Researcher: The target is dephospho-CoA kinase from Candidatus Roizmanbacteria, possibly just one domain of it. The binder is a 64-residue minibinder.

Target sequence: MHPIFFGIVGQIASGKGEVVKILTEKYGFVSFNLSSILHKILEEKGIINFTRVDLQDLGDKLRKEEGEGVLAKRAIKYFCHSRVGGNLDWIPVFMGMTKKQTKMTKKVVIEGIRNPAEVKFLRTLPNFKLIAVKAKKAVRFRRLRKRGKSWDPKTWKDFLVVDRRDKGIGQKGYGQQVGKCVKMADEKIQNNGNLKKLESNISNLLSSSSL

Starting binder: MTLEEAQEAFEEYFESLSPGDNFILFIELAVLVENRKSKGGFTKEEWKRLLLQAMEYIKEIRSQ

Computed backbone of the complex, before any changes:
Amino acid sequence: MHPIFFGIVGQIASGKGEVVKILTEKYGFVSFNLSSILHKILEEKGIINFTRVDLQDLGDKLRKEEGEGVLAKRAIKYFCHSRVGGNLDWIPVFMGMTKKQTKMTKKVVIEGIRNPAEVKFLRTLPNFKLIAVKAKKAVRFRRLRKRGKSWDPKTWKDFLVVDRRDKGIGQKGYGQQVGKCVKMADEKIQNNGNLKKLESNISNLLSSSSL
Amino acid sequence: MTLEEAQEAFEEYFESLSPGDNFILFIELAVLVENRKSKGGFTKEEWKRLLLQAMEYIKEIRSQ
């Protein structure tokens, strides 16, 4: 039986991380972060001061030169030739698992999806669905204010600037590509309320998906 | 079979698969590593076993 795959996309502070956490903790999903694979490739090359644009350019270059499956190819080639007792500690950087997997059949949630080419590749997987996590702008702003990180916007106006940039306005395609991925979603989960409401919306989606 | 021979077989098998099946093979290997993860890493025999197990998983799902 082939694994079941969900892809998770959503705009800034939509709550993607909470959805992934619920799927892994309550529904036995294994999570993978695609963007973390690119980070590891750059780190292995000794490139440690890279931007989101650098990651996009590397991903696009690799896909053009080696095909859409290049990230998996590079990761497997690295793993295949790892030395005994070598550095396998980076696998948890892009994988999350809250329960030991004792069965062959897997439920997998893919995060770190940043551009349409990644969605196109993931759609070649059997049993794949792209899920958008949605939340109102006002809700997302309140979450950023409550979080209170020094780099988070403090005013509504600043938030609108950040939100536009996250959609891709003023970025070299990265944020606009996230907005495109959200529009490509097969299903959506609303995350405008508390955690219990989110859990209910996830449960309803899983029931309607025959999982 | 030596670890080097298992690594060569794994890479040859990986190259024979579709990009989607390659990704599934990678995920299975990552799951096997995380299930087996310990503080000290893996011996050559453990690593060889995980490579063979991942290939067997893909062969089984493709045969169904």

What is the site like?

Modeller: It is a largely hydrophobic patch of helices, strands and loops, including target F32, I76 and F79. All structures and outcomes here are computed predictions, unverified by measurement.

Researcher: The first step is I61S. In the binder's third helix, I61 rests against target M1 and H2. How does the edit alter recognition?

Modeller: Predicted recognition worsens, so we keep the starting design. The binder has no reliable placement, leaving the cause uncertain, though serine may be too small and polar here.

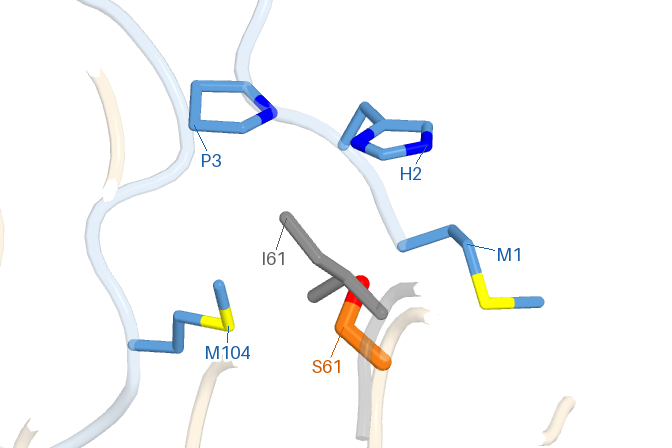
Binder I61S near target M1, H2, P3 and M104, with the old side chain gray, the new one orange and target residues blue. Only one of the repeated predictions is pictured each time, with dashes for its possible hydrogen bonds; a bond that most other predictions lack is treated as absent in the text.

Researcher: Next come E8K and N22Q. E8, in the first helix, has no steady partner; N22, in the second, grazes target A72 and K73. Does the pair gain affinity?

Modeller: Yes, predicted affinity improves, making this the best design so far. K8 also lacks a partner, and Q22 only brushes target G69 and A72. The contacts don't explain the gain, and neither edit can be credited alone.

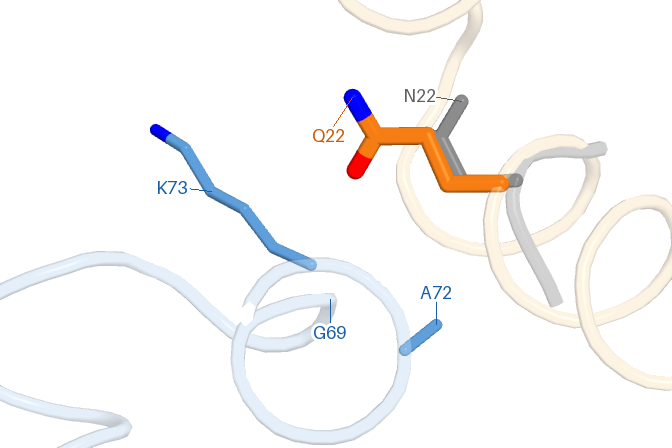
Binder N22Q near target G69, A72 and K73.

Researcher: With those carried forward, what does E34G do to affinity? E34, in the second helix, lies against target M95 and M97.

Modeller: It reduces predicted affinity, and is dropped. G34 hardly reaches target M97, and binder E28 loses its salt bridge to target K106. Glutamate's carbon stem probably covers the methionines, while glycine offers no cover and tends to destabilise helices.

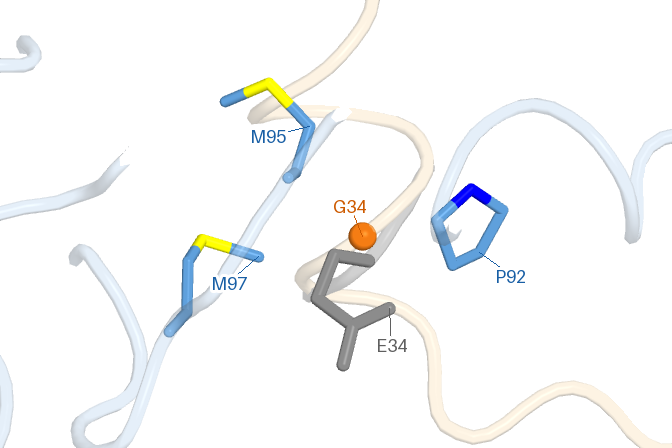
Binder E34G near target P92, M95 and M97.

Researcher: Are F10I and V31N expected to increase affinity? F10, in the first helix, meets target I76 and C80; V31, in the second, meets target V30, M95 and Q101.

Modeller: No, a large decrease is expected, and both are discarded. No dependable pose emerges. Shrinking one hydrophobic side chain and making another polar may remove too much packing, but their effects can't be separated.

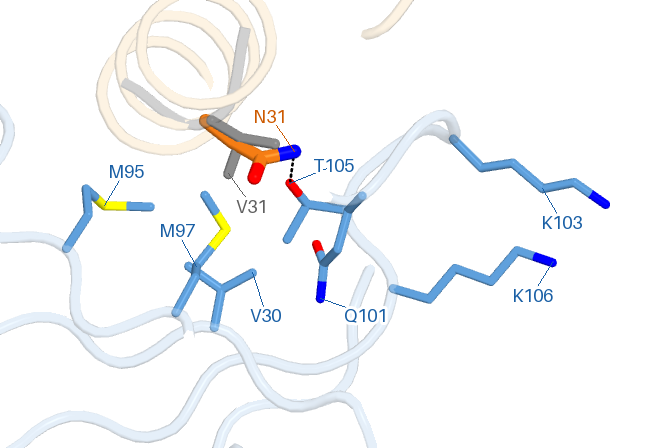
Binder V31N near target V30, M95, M97, Q101 and K106.

Researcher: Characterise the effect of K44D. K44, in the third helix, leans on target V84.

Modeller: Favourable: modelled binding improves, and this becomes the best design so far. D44 lightly touches target R83, which binder W47 now contacts too. A negative charge plausibly suits that arginine better than a positive one.

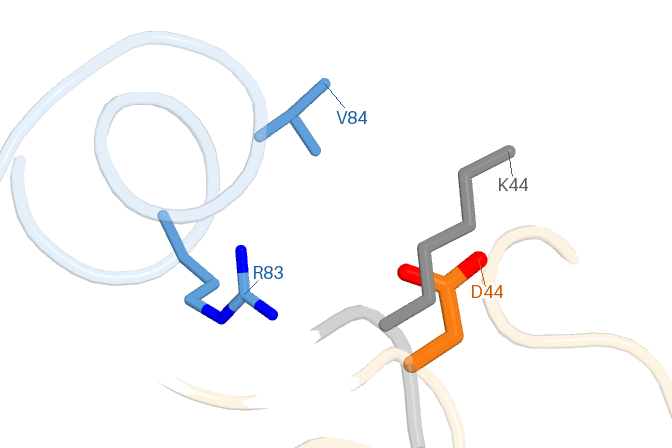
Binder K44D near target R83 and V84.

Researcher: Are F23L and V31N likely to make it stickier? F23, in the second helix, nestles among target L34, I110, F121 and L125. V31 now touches target V30, Q101 and K106.

Modeller: No, it is predicted to be less sticky, so neither stays. L23 meets target F32, A72 and F121, giving up the other partners. N31 contacts target V30 and M95 and hydrogen-bonds to T105. Leucine may underfill the pocket, though asparagine could also be responsible.

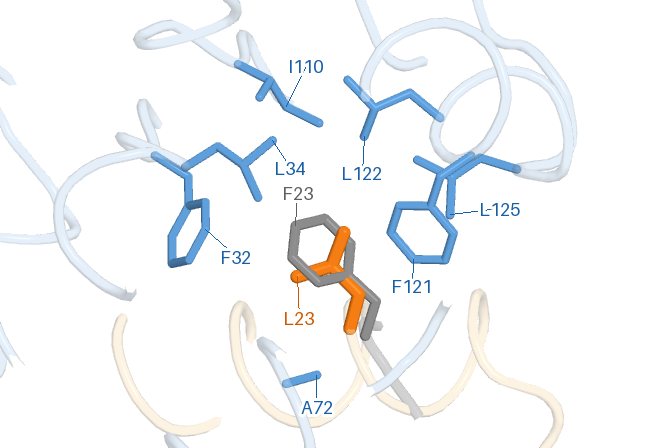
Binder F23L near target F32, L34, A72, I110, F121 and L125.

Researcher: How does F26W alter recognition? F26, in the second helix, sits among target F32, I37, A75, I76, F79 and F94.

Modeller: Predicted recognition worsens, and phenylalanine stays. W26 loses target I37 and I76, and binder A30 parts from target F32. The larger ring probably fits the pocket poorly.

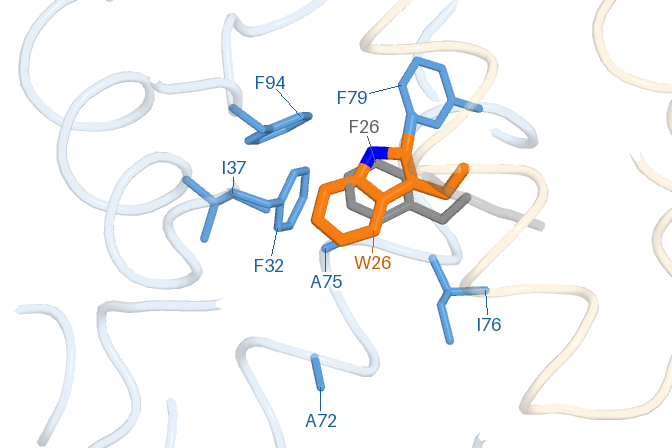
Binder F26W near target F32, I37, A75, I76, F79 and F94.

Researcher: Is G20A a gain-of-affinity edit? G20, early in the second helix, skims target F121, T124 and L125.

Modeller: Yes, computed affinity improves, and G20A joins the best design so far. A20 settles against target T124. Its methyl group likely fills a small gap, and alanine may also steady the helix.

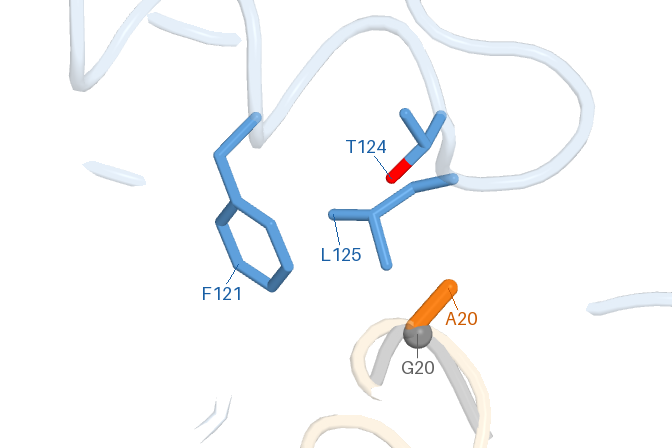
Binder G20A near target F121, T124 and L125.

Researcher: On that design, what do F26W and R49N do to affinity? F26 has its earlier partners plus target A72. R49, in the third helix, has no lasting contact.

Modeller: They reduce predicted affinity, so both go. W26 reaches target L71 but loses I76 and F79, while N49 finds no partner. That fits tryptophan being too bulky, although this step doesn't isolate it.

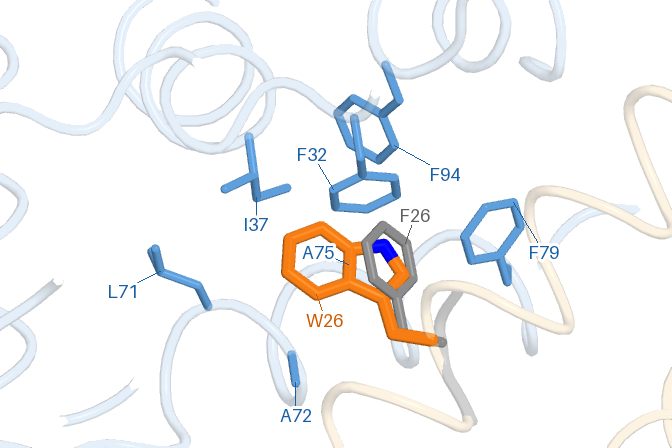
Binder F26W near target F32, I37, L71, A75, F79 and F94.

Researcher: Is V31H expected to increase affinity? V31 currently sits against target V30, M97 and Q101.

Modeller: No, a decrease is expected, and valine remains. H31 keeps target V30 but trades M97 and Q101 for M95, and binder I27 loses target F5. This spot seems to prefer a compact nonpolar side chain, consistent with both steps containing V31N.

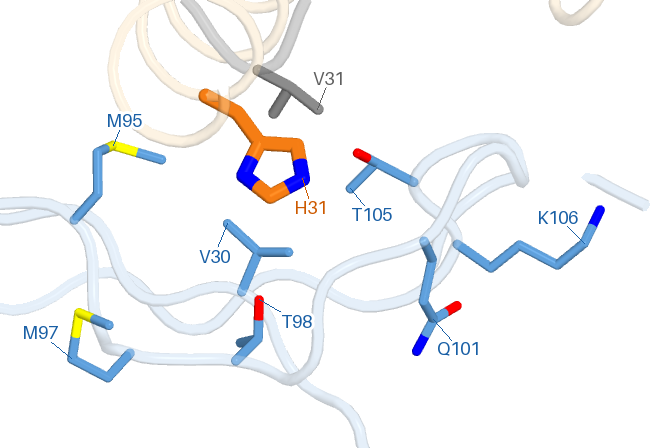
Binder V31H near target V30, M95, M97 and Q101.

Researcher: Characterise R49N with I61L. R49 still has no stable partner, and I61 now only grazes target M1, H2 and P3.

Modeller: Neutral: predicted binding is about the same, so the pair isn't adopted. N49 stays unengaged. L61 lies against target H2 and P3, but binder Y57 loses target M104, perhaps offsetting that. Leucine may preserve hydrophobic bulk that serine lacks.

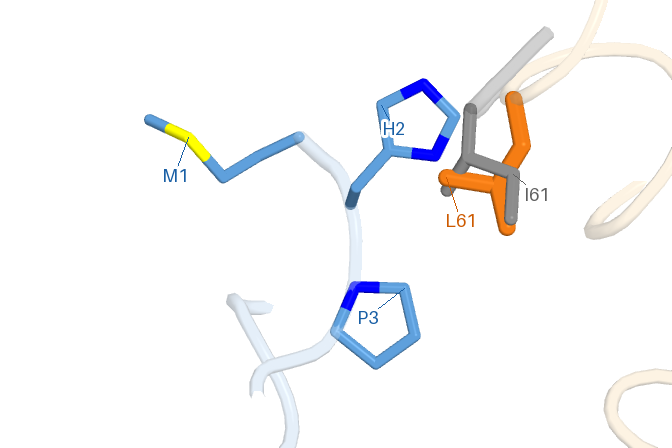
Binder I61L near target M1, H2 and P3.

Researcher: Is L29M likely to make it stickier? L29, in the second helix, rests on target F79.

Modeller: No, predicted stickiness is essentially unchanged, and we keep leucine. M29 retains target F79 and adds I76, while binder F10 loses target C80. Either hydrophobic side chain appears adequate.

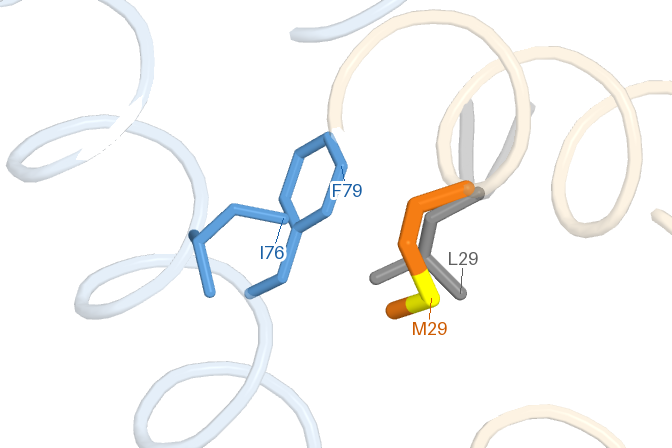
Binder L29M near target I76 and F79.

Researcher: How does E34Y alter recognition? E34 still covers target M95 and M97.

Modeller: Modelled recognition worsens, so the edit is left out. Y34 keeps target M97 but exchanges M95 for I91. Glycine loses M95 too, suggesting that a slim, flexible side chain suits these methionines better than either a ring or a gap.

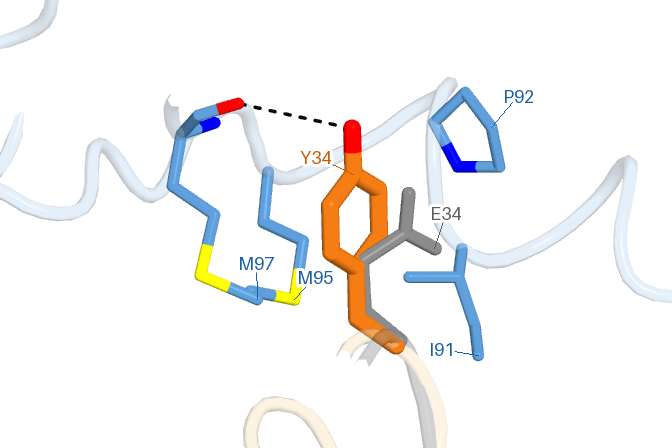
Binder E34Y near target I91, P92, M95 and M97.

Researcher: Do N35H and Q64L gain affinity? N35, in the second helix, touches target K100 and hydrogen-bonds to the backbone of Q101. Q64, at the binder's tip, hydrogen-bonds to the backbone of target M1.

Modeller: No, predicted affinity is about unchanged, and neither is kept. H35 meets target M95 and K99, and L64 meets target M1 and H2. The new packing may compensate for the lost hydrogen bonds.

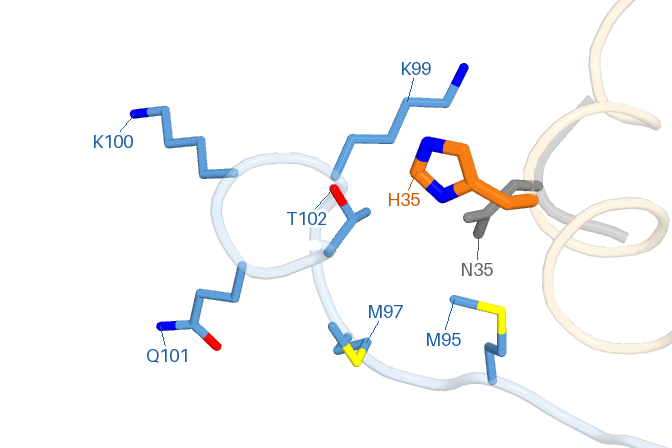
Binder N35H near target M95, K99, K100 and Q101.

Researcher: What does F26M do to affinity? F26 still occupies the pocket lined by target F32, I37, A72, A75, I76, F79 and F94.

Modeller: It leaves predicted affinity roughly where it is, so F26 stays. M26 keeps target F32, A72, A75 and I76 but loses the rest. An aromatic ring seems dispensable: flexible methionine may adapt where tryptophan, which loses target I76 both times, cannot.

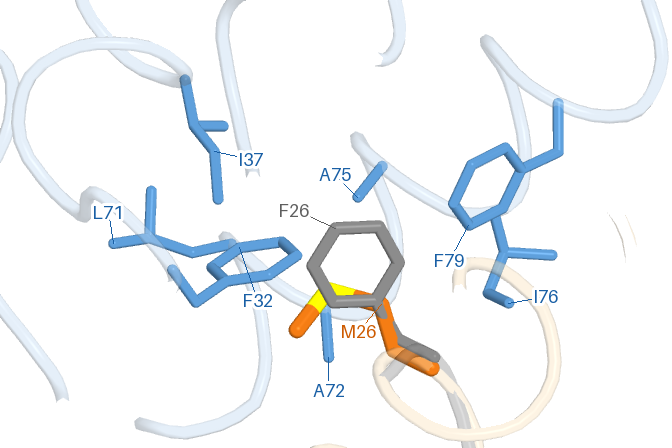
Binder F26M near target F32, I37, A72, A75, I76 and F79.

Researcher: Which design is best overall?

Modeller: The one carrying E8K, G20A, N22Q and K44D. It is predicted to bind far better than the start, with a confidently modelled interface in which D44 forms a salt bridge with target R83.

Final binder: MTLEEAQKAFEEYFESLSPADQFILFIELAVLVENRKSKGGFTDEEWKRLLLQAMEYIKEIRSQ

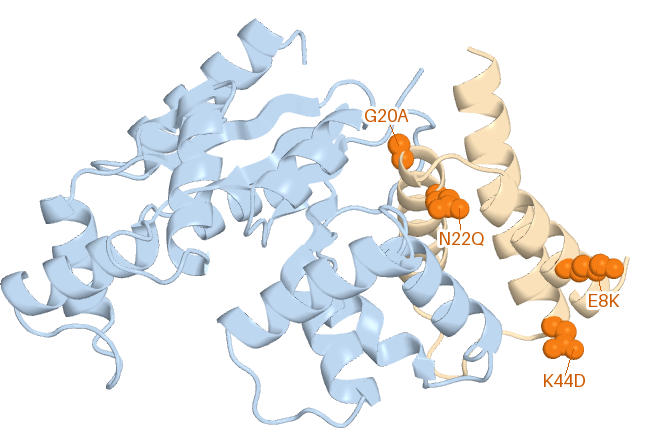
The final complex, with the target pale blue, the binder pale orange and side chains that differ from the start as orange spheres.

Researcher: So what does this target want from a binder?

Modeller: The predictions favour a hydrophobic face on the binder's second helix. F23 sits by target L34, I110 and F121, I24 and I27 by target F5, and F26 by target F32 and I76. Phenylalanine or methionine serves at binder position 26, and leucine or methionine at 29. Alanine suits 20, compact valine suits 31, and glutamate suits 34, against the target's methionines.

On the flanks, binder F10 and F14 cover target I76, and W47 meets target F79 and L88. The predictions also favour a negative charge at binder position 44, near target R83, and hydrophobic bulk at 61. K8 and Q22 help as a pair, for unclear reasons.

They disfavour tryptophan at binder position 26, histidine at 31, glycine or tyrosine at 34, and serine at 61. F10I and F23L each fare worse alongside V31N, so treat those edits with caution, although none is tested alone.